A small protein that binds another must pay for stripping water from both surfaces. It has to cover nonpolar groups without crowding them and find partners for the polar groups it buries. Here that problem is posed by an Hsp70 family protein from Streptomyces, possibly a single domain of it, and the binder is a 64-residue miniprotein. All structures and outcomes below are computed from models of the interface, and none is measured.

Target sequence: MARAVGIDLGTTNSVVSVLEGGEPTVITNSEGARTTPSVVAFSKNGEVLVGEVAKRQAVTNVERTARSIKRHMGDHDWRFPEHGDIDGKRYRPQEISARVLQKLKRDAEAYLGEDVTDAVITVPAYFD

Starting binder: RLTLREAAEIFGFPAREISREDLSPDARALLRRALRESRGLVAVVRREGDRITELYAEDASENF

Computed backbone of the complex, before any changes:
């Protein structure tokens, strides 16, 4: 049976919860934290880093680290990086957010020991 | 307020709209709580493999 998680997809951090005994419980991620930074980095060796590990290397990998991308979700012309490319590609905000969601899914599956197919996602209203 | 089309653009995937009755029991329970606690868009997405195939979206801003 499909499992579902709740995701608070915040501008700075994301929080994942699951139902346990009919009540939402905030889960810890693979790093042992209750929040996951909304940061995605494209490492120089070809890995895609998400969350705290992406945030930790941001100062030495500035041009390949995307953060605060949710402020651009309504801007169809915005691309990451704003200048140049990442290995020949430029990314829409949705593509960056998809990597955060994928990490949140994997962390939830590790916590539950089951596949997660559905997510209830809360997105802050940034459109004025 | 966000429409279904705007929600699909935010998540970057083609998806078809489904009804609330098509949601799993876990998804419905989580949705109910999110609508009470949220002031923004609440979306339920369903994946098959690496693709999001189904989307339900509701604007919770009217609850506050």
């Amino acid at each position: 049976m499909a499992r579902a998680v709740g995701i608070d997809l915040g501008t700075t951090n994301s929080v994942v919860s699951v139902l346990e005994g009919g009540e939402p419980t905030v889960i810890t991620n693979s790093e042992g934290a209750r929040t996951t930074p909304s940061v995605v980095a494209f490492s120089k060796n070809g890995e895609v880093l998400v969350g705290e590990v992406a945030k930790r290397q941001a100062v030495t990998n500035v041009e390949r680290t995307a953060r605060s991308i949710k402020r651009h979700m309504g801007d169809h012309d915005w691309r990451f990086p704003e200048h140049g490319d990442i290995d020949g590609k430029r990314y829409r905000p949705q593509e960056i957010s998809a990597r955060v969601l994928q990490k949140l899914k994997r962390d939830a599956e590790a916590y539950l020991g089951e596949d997660v197919t559905d997510a209830v996602i809360t997105v802050p209203a940034y459109f004025d | 307020r966000l429409t279904l089309r705007e929600a699909a653009e935010i998540f970057g995937f083609p998806a078809r709209e489904i009804s609330r009755e098509d949601l799993s029991p876990d998804a419905r329970a989580l949705l109910r709580r999110a609508l009470r606690e949220s002031r923004g868009l609440v979306a339920v997405v369903r994946r098959e493999g690496d693709r999001i195939t189904e989307l339900y979206a509701e604007d919770a801003s009217e609850n506050f």

Each candidate is made from the parent, the best design so far. Mutated residues belong to the binder, and the residues they contact belong to the target.

## Candidate 1: L2V and R46K

Leu2 lies in the first helix and Arg46 in the first strand. Neither has definable contacts, because the starting design has no reliable docked position. Together, the mutations appear binding-neutral in the prediction. These conservative exchanges leave the placement uncertain, and the parent stays.

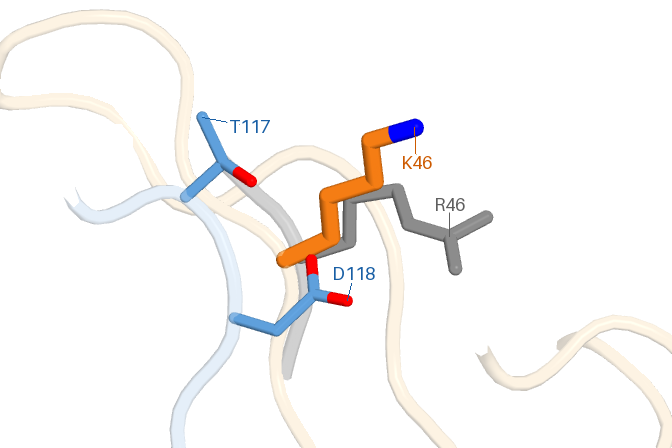
R46K near target Thr117 and Asp118, with the old side chain gray, the new one orange and target residues blue. Here and below, any dashes link polar atoms that lie close in one sampled model; a bond that most other predictions lack is treated as absent in the text.

## Candidate 2: A43P and V45A

Both positions lie in the first strand, still without assignable partners. The predicted effect on binding is a reduction. No dependable complex emerges to explain it, though proline lacks a backbone NH and both replacements generally suit strands poorly.

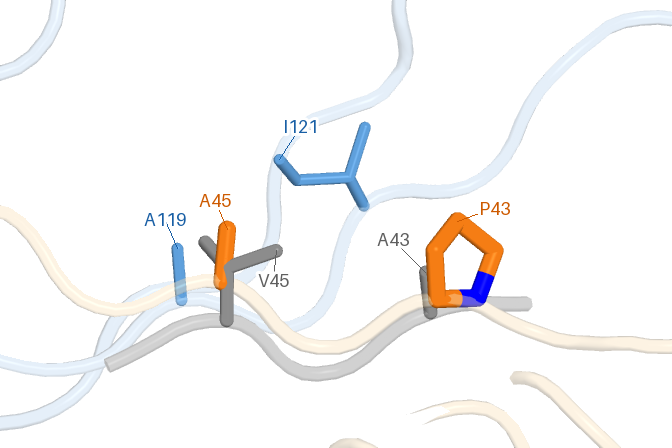
A43P and V45A near target Ala119 and Ile121.

## Candidate 3: I10R and V45I

Ile10 in the first helix and Val45 in the strand have no established contacts. When both mutations enter the parent, predicted binding improves. A defined complex appears: Arg10 rests against Met73 and Phe127, while Ile45 packs on Ala119 and Ile121 and hydrogen-bonds to Ala119, backbone to backbone. The binder seems to pair with a target strand, though neither mutation can be credited alone. Both are carried forward.

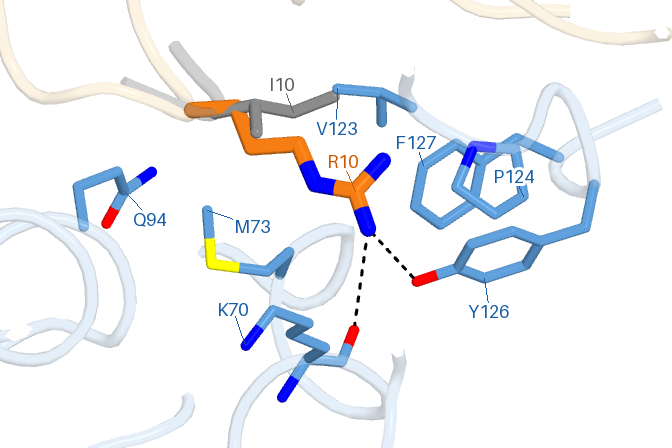
I10R amid target residues including Met73 and Phe127.

## Candidate 4: E9Y and L30Y

Glu9 makes a backbone hydrogen bond to Gln94, and Leu30, in the second helix, touches Ala4, Val5, Gly6, Leu19 and Val120. Computed binding strength seems lower than the parent's. The docking becomes uncertain, perhaps because tyrosine is too large for the nonpolar patch under position 30.

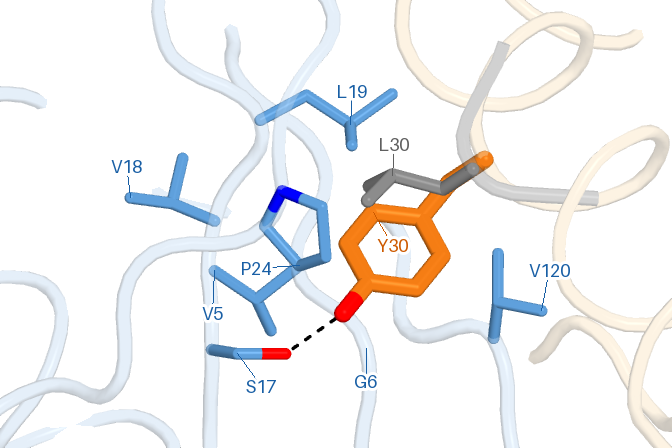
L30Y near target Val5, Gly6, Leu19 and Val120.

## Candidate 5: R47F

Arg47, in the first strand, pairs its backbone with Thr117. Set against the parent, the variant is predicted to be superior. Phe47 keeps that bond and packs on Lys105 and Thr117. Binder Gly49 and Asp50 gain backbone hydrogen bonds to Lys105 and Gln102. The ring plausibly covers the lysine's hydrocarbon stem, where arginine brought a like charge. R47F is retained.

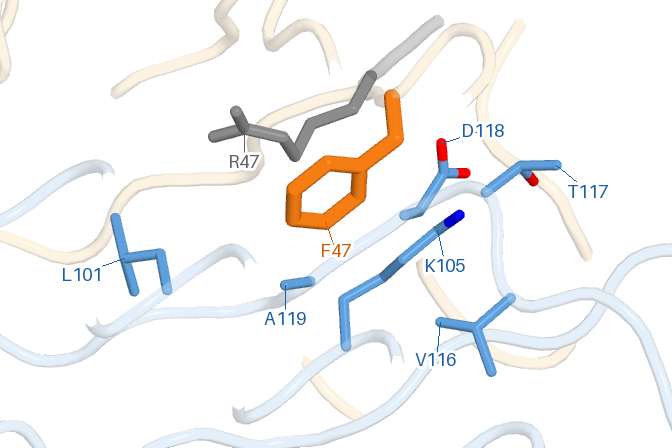
R47F beside target Leu101, Lys105 and Thr117.

## Candidate 6: A43V and D50E

Ala43 pairs its backbone with Ile121. Asp50, in a loop, forms a backbone hydrogen bond to Gln102 and a salt bridge with Arg106. The variant is the stronger binder in the model. Its contacts at both positions are unchanged and do not explain the gain, although valine's preference for strands may help. Both mutations join the parent.

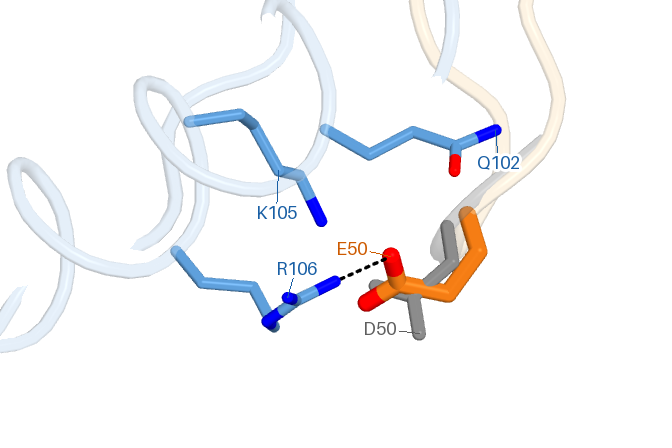
D50E near target Gln102, Lys105 and Arg106.

## Candidate 7: F13H and R46L

Loop residue Phe13 grazes Gln94 and Ala98, while Arg46 forms a salt bridge with Asp118. The pair appears to disfavor predicted binding. His13 packs and hydrogen-bonds against Arg92, and Leu46 touches Asp118 without complementing its charge. The new hydrogen bond may not repay the lost salt bridge.

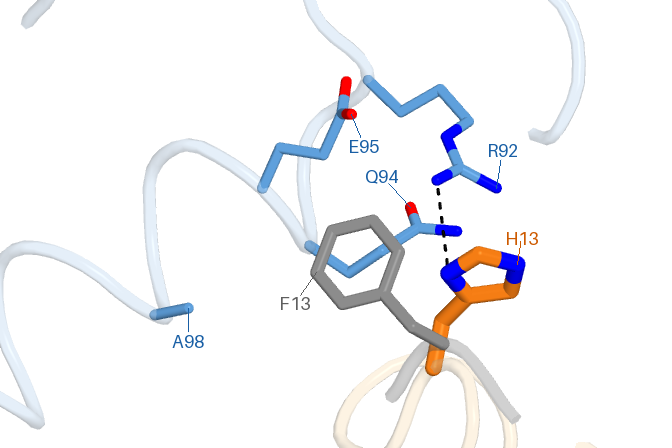
F13H near target Arg92, Gln94 and Ala98.

## Candidate 8: E62A

Glu62, in the binder's tail, has no lasting contact with the target. The computed effect is neutral. Ala62 also lies clear of the interface, so the parent stays.

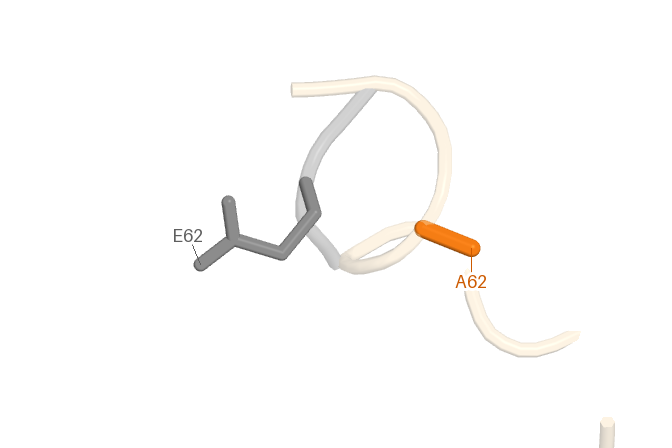
E62A, with no target residue close enough to draw.

## Candidate 9: F11Y and F47Y

Phe11, in the first helix, packs on Met73, Ile121 and Val123, and Phe47 on Leu101, Lys105 and Thr117. With a hydroxyl added to each ring, predicted binding weakens. Tyr47 keeps its contacts and hydrogen-bonds to the Leu101 backbone, but Tyr11 retains only Met73. A polar tip probably fits poorly among the aliphatic partners of position 11.

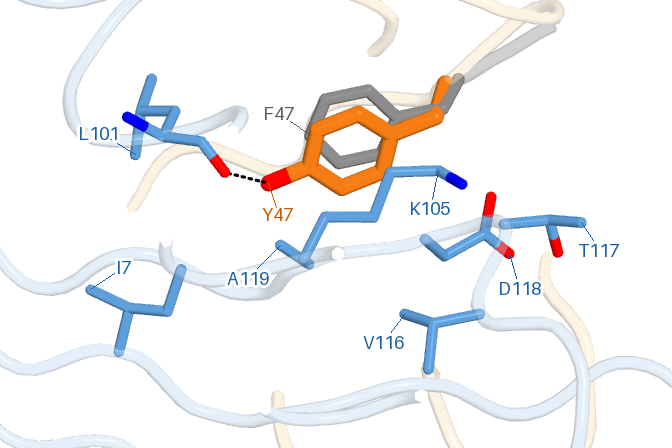
F47Y beside target Leu101, Lys105 and Thr117.

## Candidate 10: F47L

Phe47 spans Leu101, Lys105 and Thr117. With leucine there, modelled binding strength falls below the parent's. Leu47 keeps the backbone bond but packs only on Lys105. Binder Gly49 also loses its bond to Lys105, and Glu50 its salt bridge with Arg106. Nonpolar character alone seems insufficient without the ring's reach.

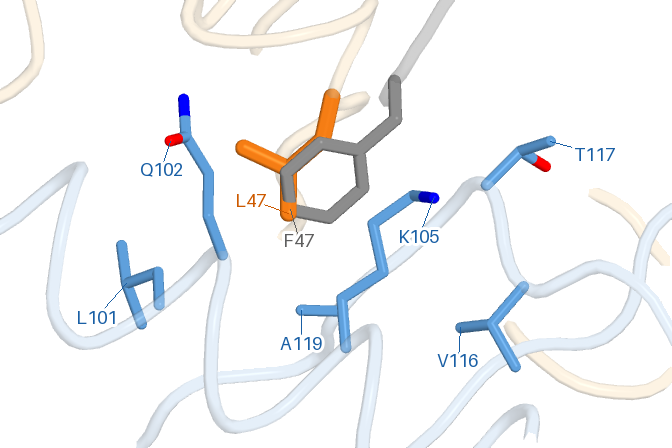
F47L beside target Leu101, Lys105 and Thr117.

## Candidate 11: A27L and I52S

Ala27, in the second helix, touches Asp118, and Ile52, in the second strand, packs on Ala98. The variant proves inferior in the prediction. Leu27 adds Ala4 and Val120, but Ser52 only brushes Gln102, and binder Phe11 leaves Ile121. Lost nonpolar cover at 52, or displacement by the larger Leu27, could be responsible.

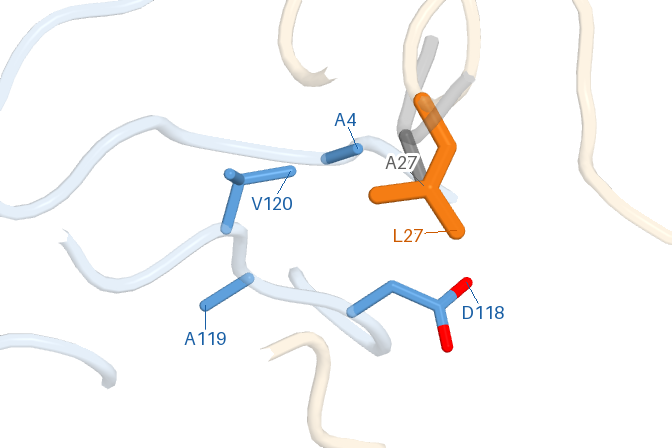
A27L near target Ala4, Asp118 and Val120.

## Candidate 12: L30R and F47V

Leu30 covers Ala4, Val5, Leu19 and Val120, while Phe47 lies against Leu101, Lys105 and Thr117. The variant is predicted to be much the weaker binder. No reliable complex remains. Putting charge on one nonpolar patch while uncovering another probably undermines both.

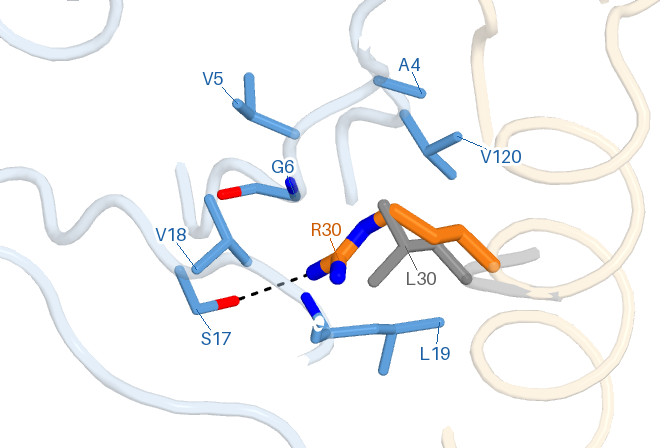
L30R near target Ala4, Val5, Leu19 and Val120.

## Candidate 13: A29G and V44M

Helical Ala29 skims Leu19, and strand residue Val44 packs on Val120. In the model, these mutations appear to disfavor binding. Gly29 still skims Leu19, Met44 adds Asp118, and binder Ala27 loses Asp118. The contacts explain little, but glycine may loosen the helix and methionine may crowd its neighbors.

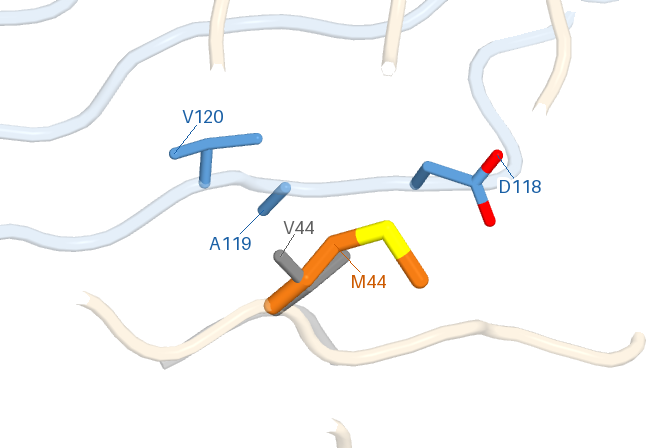
V44M near target Asp118, Ala119 and Val120.

## Candidate 14: I18V and L30V

Loop residue Ile18 has no persistent target contact, whereas Leu30 sits on Ala4, Val5, Leu19 and Val120. The predicted effect is a large improvement. Val18 remains off the interface, and Val30 keeps every partner except Val5. Binder Phe13, Leu31 and Phe47 gain packing on Ala98, Val120 and Ala119, respectively, while a few other contacts lapse. A smaller residue at 30 may let the binder settle more snugly, though I18V could contribute indirectly. Both are carried forward.

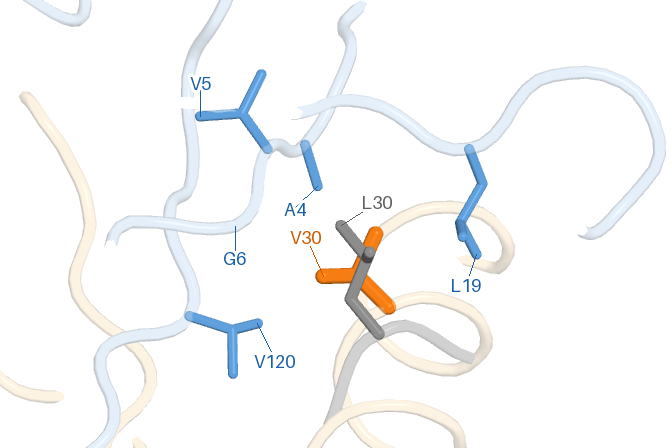
L30V near target Ala4, Leu19 and Val120.

## Candidate 15: R10G and F13L

Arg10 now pairs its backbone with Gly74 and forms a salt bridge with Asp128, while Phe13 packs on Gln94, Ala98 and Leu101. When both are replaced, predicted binding weakens sharply. Gly10 only grazes Met73 and Gly74, and Leu13 has no steady partner. Two neighboring anchors seem to be lost at once.

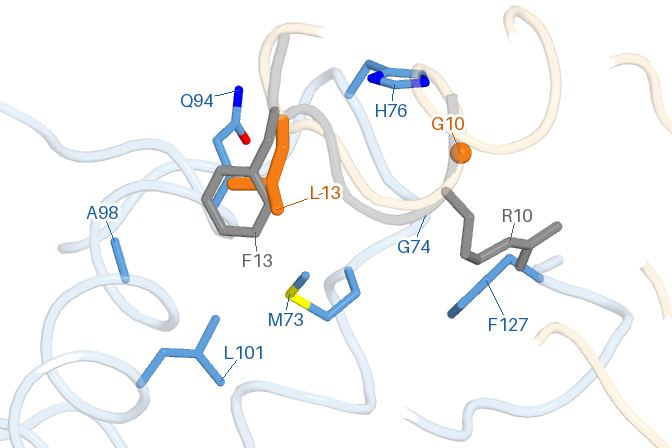
R10G and F13L near target Met73, Gly74, Gln94, Ala98 and Leu101.

## Candidate 16: V44I and I45Y

Val44 lightly touches Ala119 and Val120, and Ile45 packs on Ala119 and Ile121. Computed binding strength seems far below the parent's. Ile44 packs on Asp118 and Val120, and Tyr45 trades Ala119 packing for Leu101, keeping its backbone bond. Binder Phe11 loses Ile121 and Leu31 loses Val120, suggesting that the added bulk displaces other anchors.

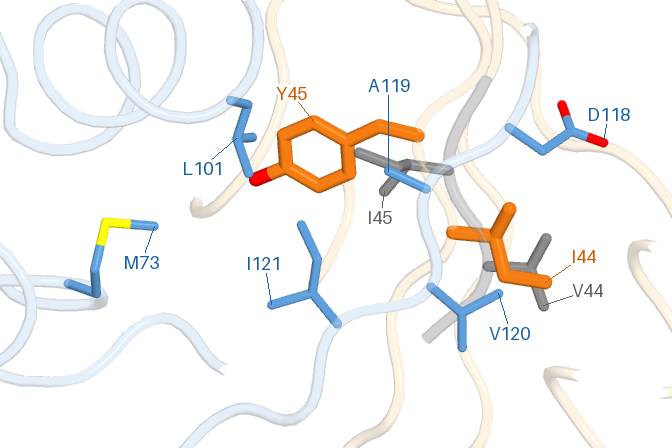
V44I and I45Y near target Leu101, Asp118, Val120 and Ile121.

## Candidate 17: F13M and I45L

Phe13 covers Gln94, Ala98 and Leu101, and Ile45 covers Ala119 and Ile121. Against the parent, predicted binding is inferior. Met13 packs only on Ala98 and Leu45 only on Ile121, with the backbone pairing intact. Both remain nonpolar, so shape probably matters.

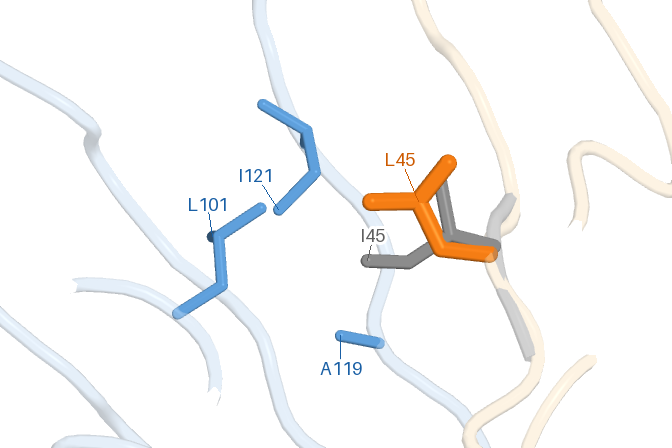
I45L near target Leu101, Ala119 and Ile121.

## Candidate 18: F13Y and V44F

Phe13 lies along the target helix bearing Ala98, and Val44 just reaches Ala119 and Val120. The variant is modelled as a far weaker binder. Tyr13 keeps its packing and adds a hydrogen bond to Ser97, while Phe44 meets Asp118. Binder Asp26 loses packing on Arg3, and Phe47 on Ala119. Bulk at 44 is a plausible cause, although the hydroxyl may also carry a cost.

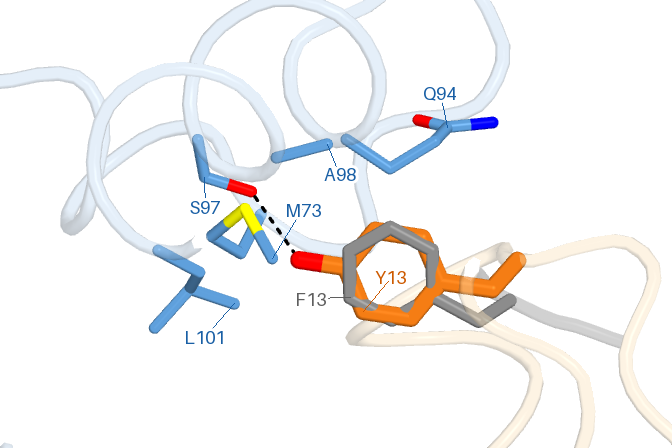
F13Y near target Gln94, Ser97, Ala98 and Leu101.

## Candidate 19: R10L and G12A

Arg10 engages Gly74 and Asp128, and loop residue Gly12 brushes Gln94. Together, the mutations appear to disfavor computed binding. Leu10 packs only on Met73, Ala12 has no stable contact, and binder Phe13 slips off Leu101. The missing salt bridge may matter, as may the loss of glycine's flexibility.

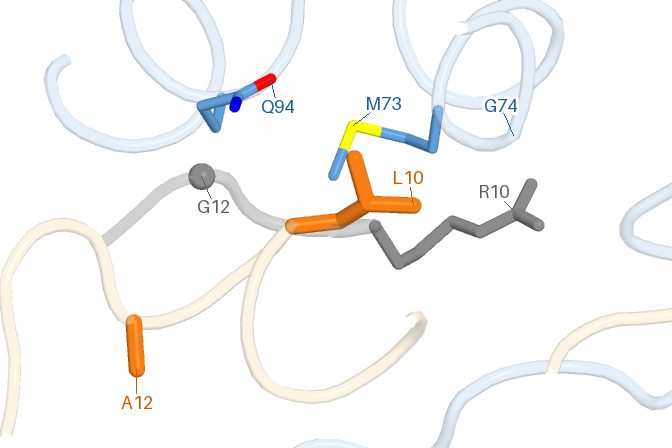
R10L and G12A near target Met73, Gly74 and Gln94, with the old binder laid onto the new pose.

## What the target asks of a binder

The best design is candidate 14, which carries I10R, I18V, L30V, A43V, V45I, R47F and D50E. It docks confidently and is predicted to bind far better than the start.

Final binder: RLTLREAAERFGFPAREVSREDLSPDARAVLRRALRESRGLVVVIRFEGERITELYAEDASENF

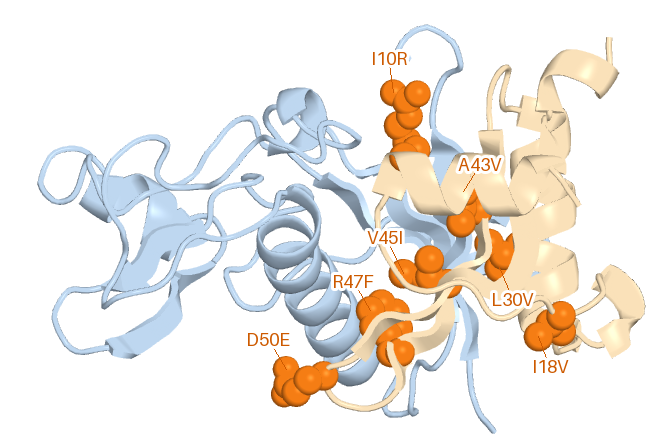
The final complex, with the target pale blue, the binder pale orange and side chains that differ from the start as orange spheres.

The predictions favor a binder strand whose residues 41, 43, 45 and 47 pair backbones with target Val123, Ile121, Ala119 and Thr117. Along it, they favor valine at 43, isoleucine at 45 and phenylalanine at 47, the only position tested by single mutations within the interface.

Around the strand, binder Phe11 covers target Met73, Ile121 and Val123, while Phe13 and Ile52 cover target Ala98 and Leu101. A compact nonpolar residue at 30 suits target Ala4, Leu19 and Val120. Salt bridges complete the interface, joining binder Arg10, Asp26, Arg33 and Arg46 to target Asp128, Arg3, Glu23 and Asp118, respectively.

The predictions discourage proline in the strand, enlargement at 44, an aromatic ring at 45, bulk or charge at 30, replacing the phenylalanines, and losing Arg10 or Arg46. Most of these warnings come from paired mutations, so individual blame remains uncertain.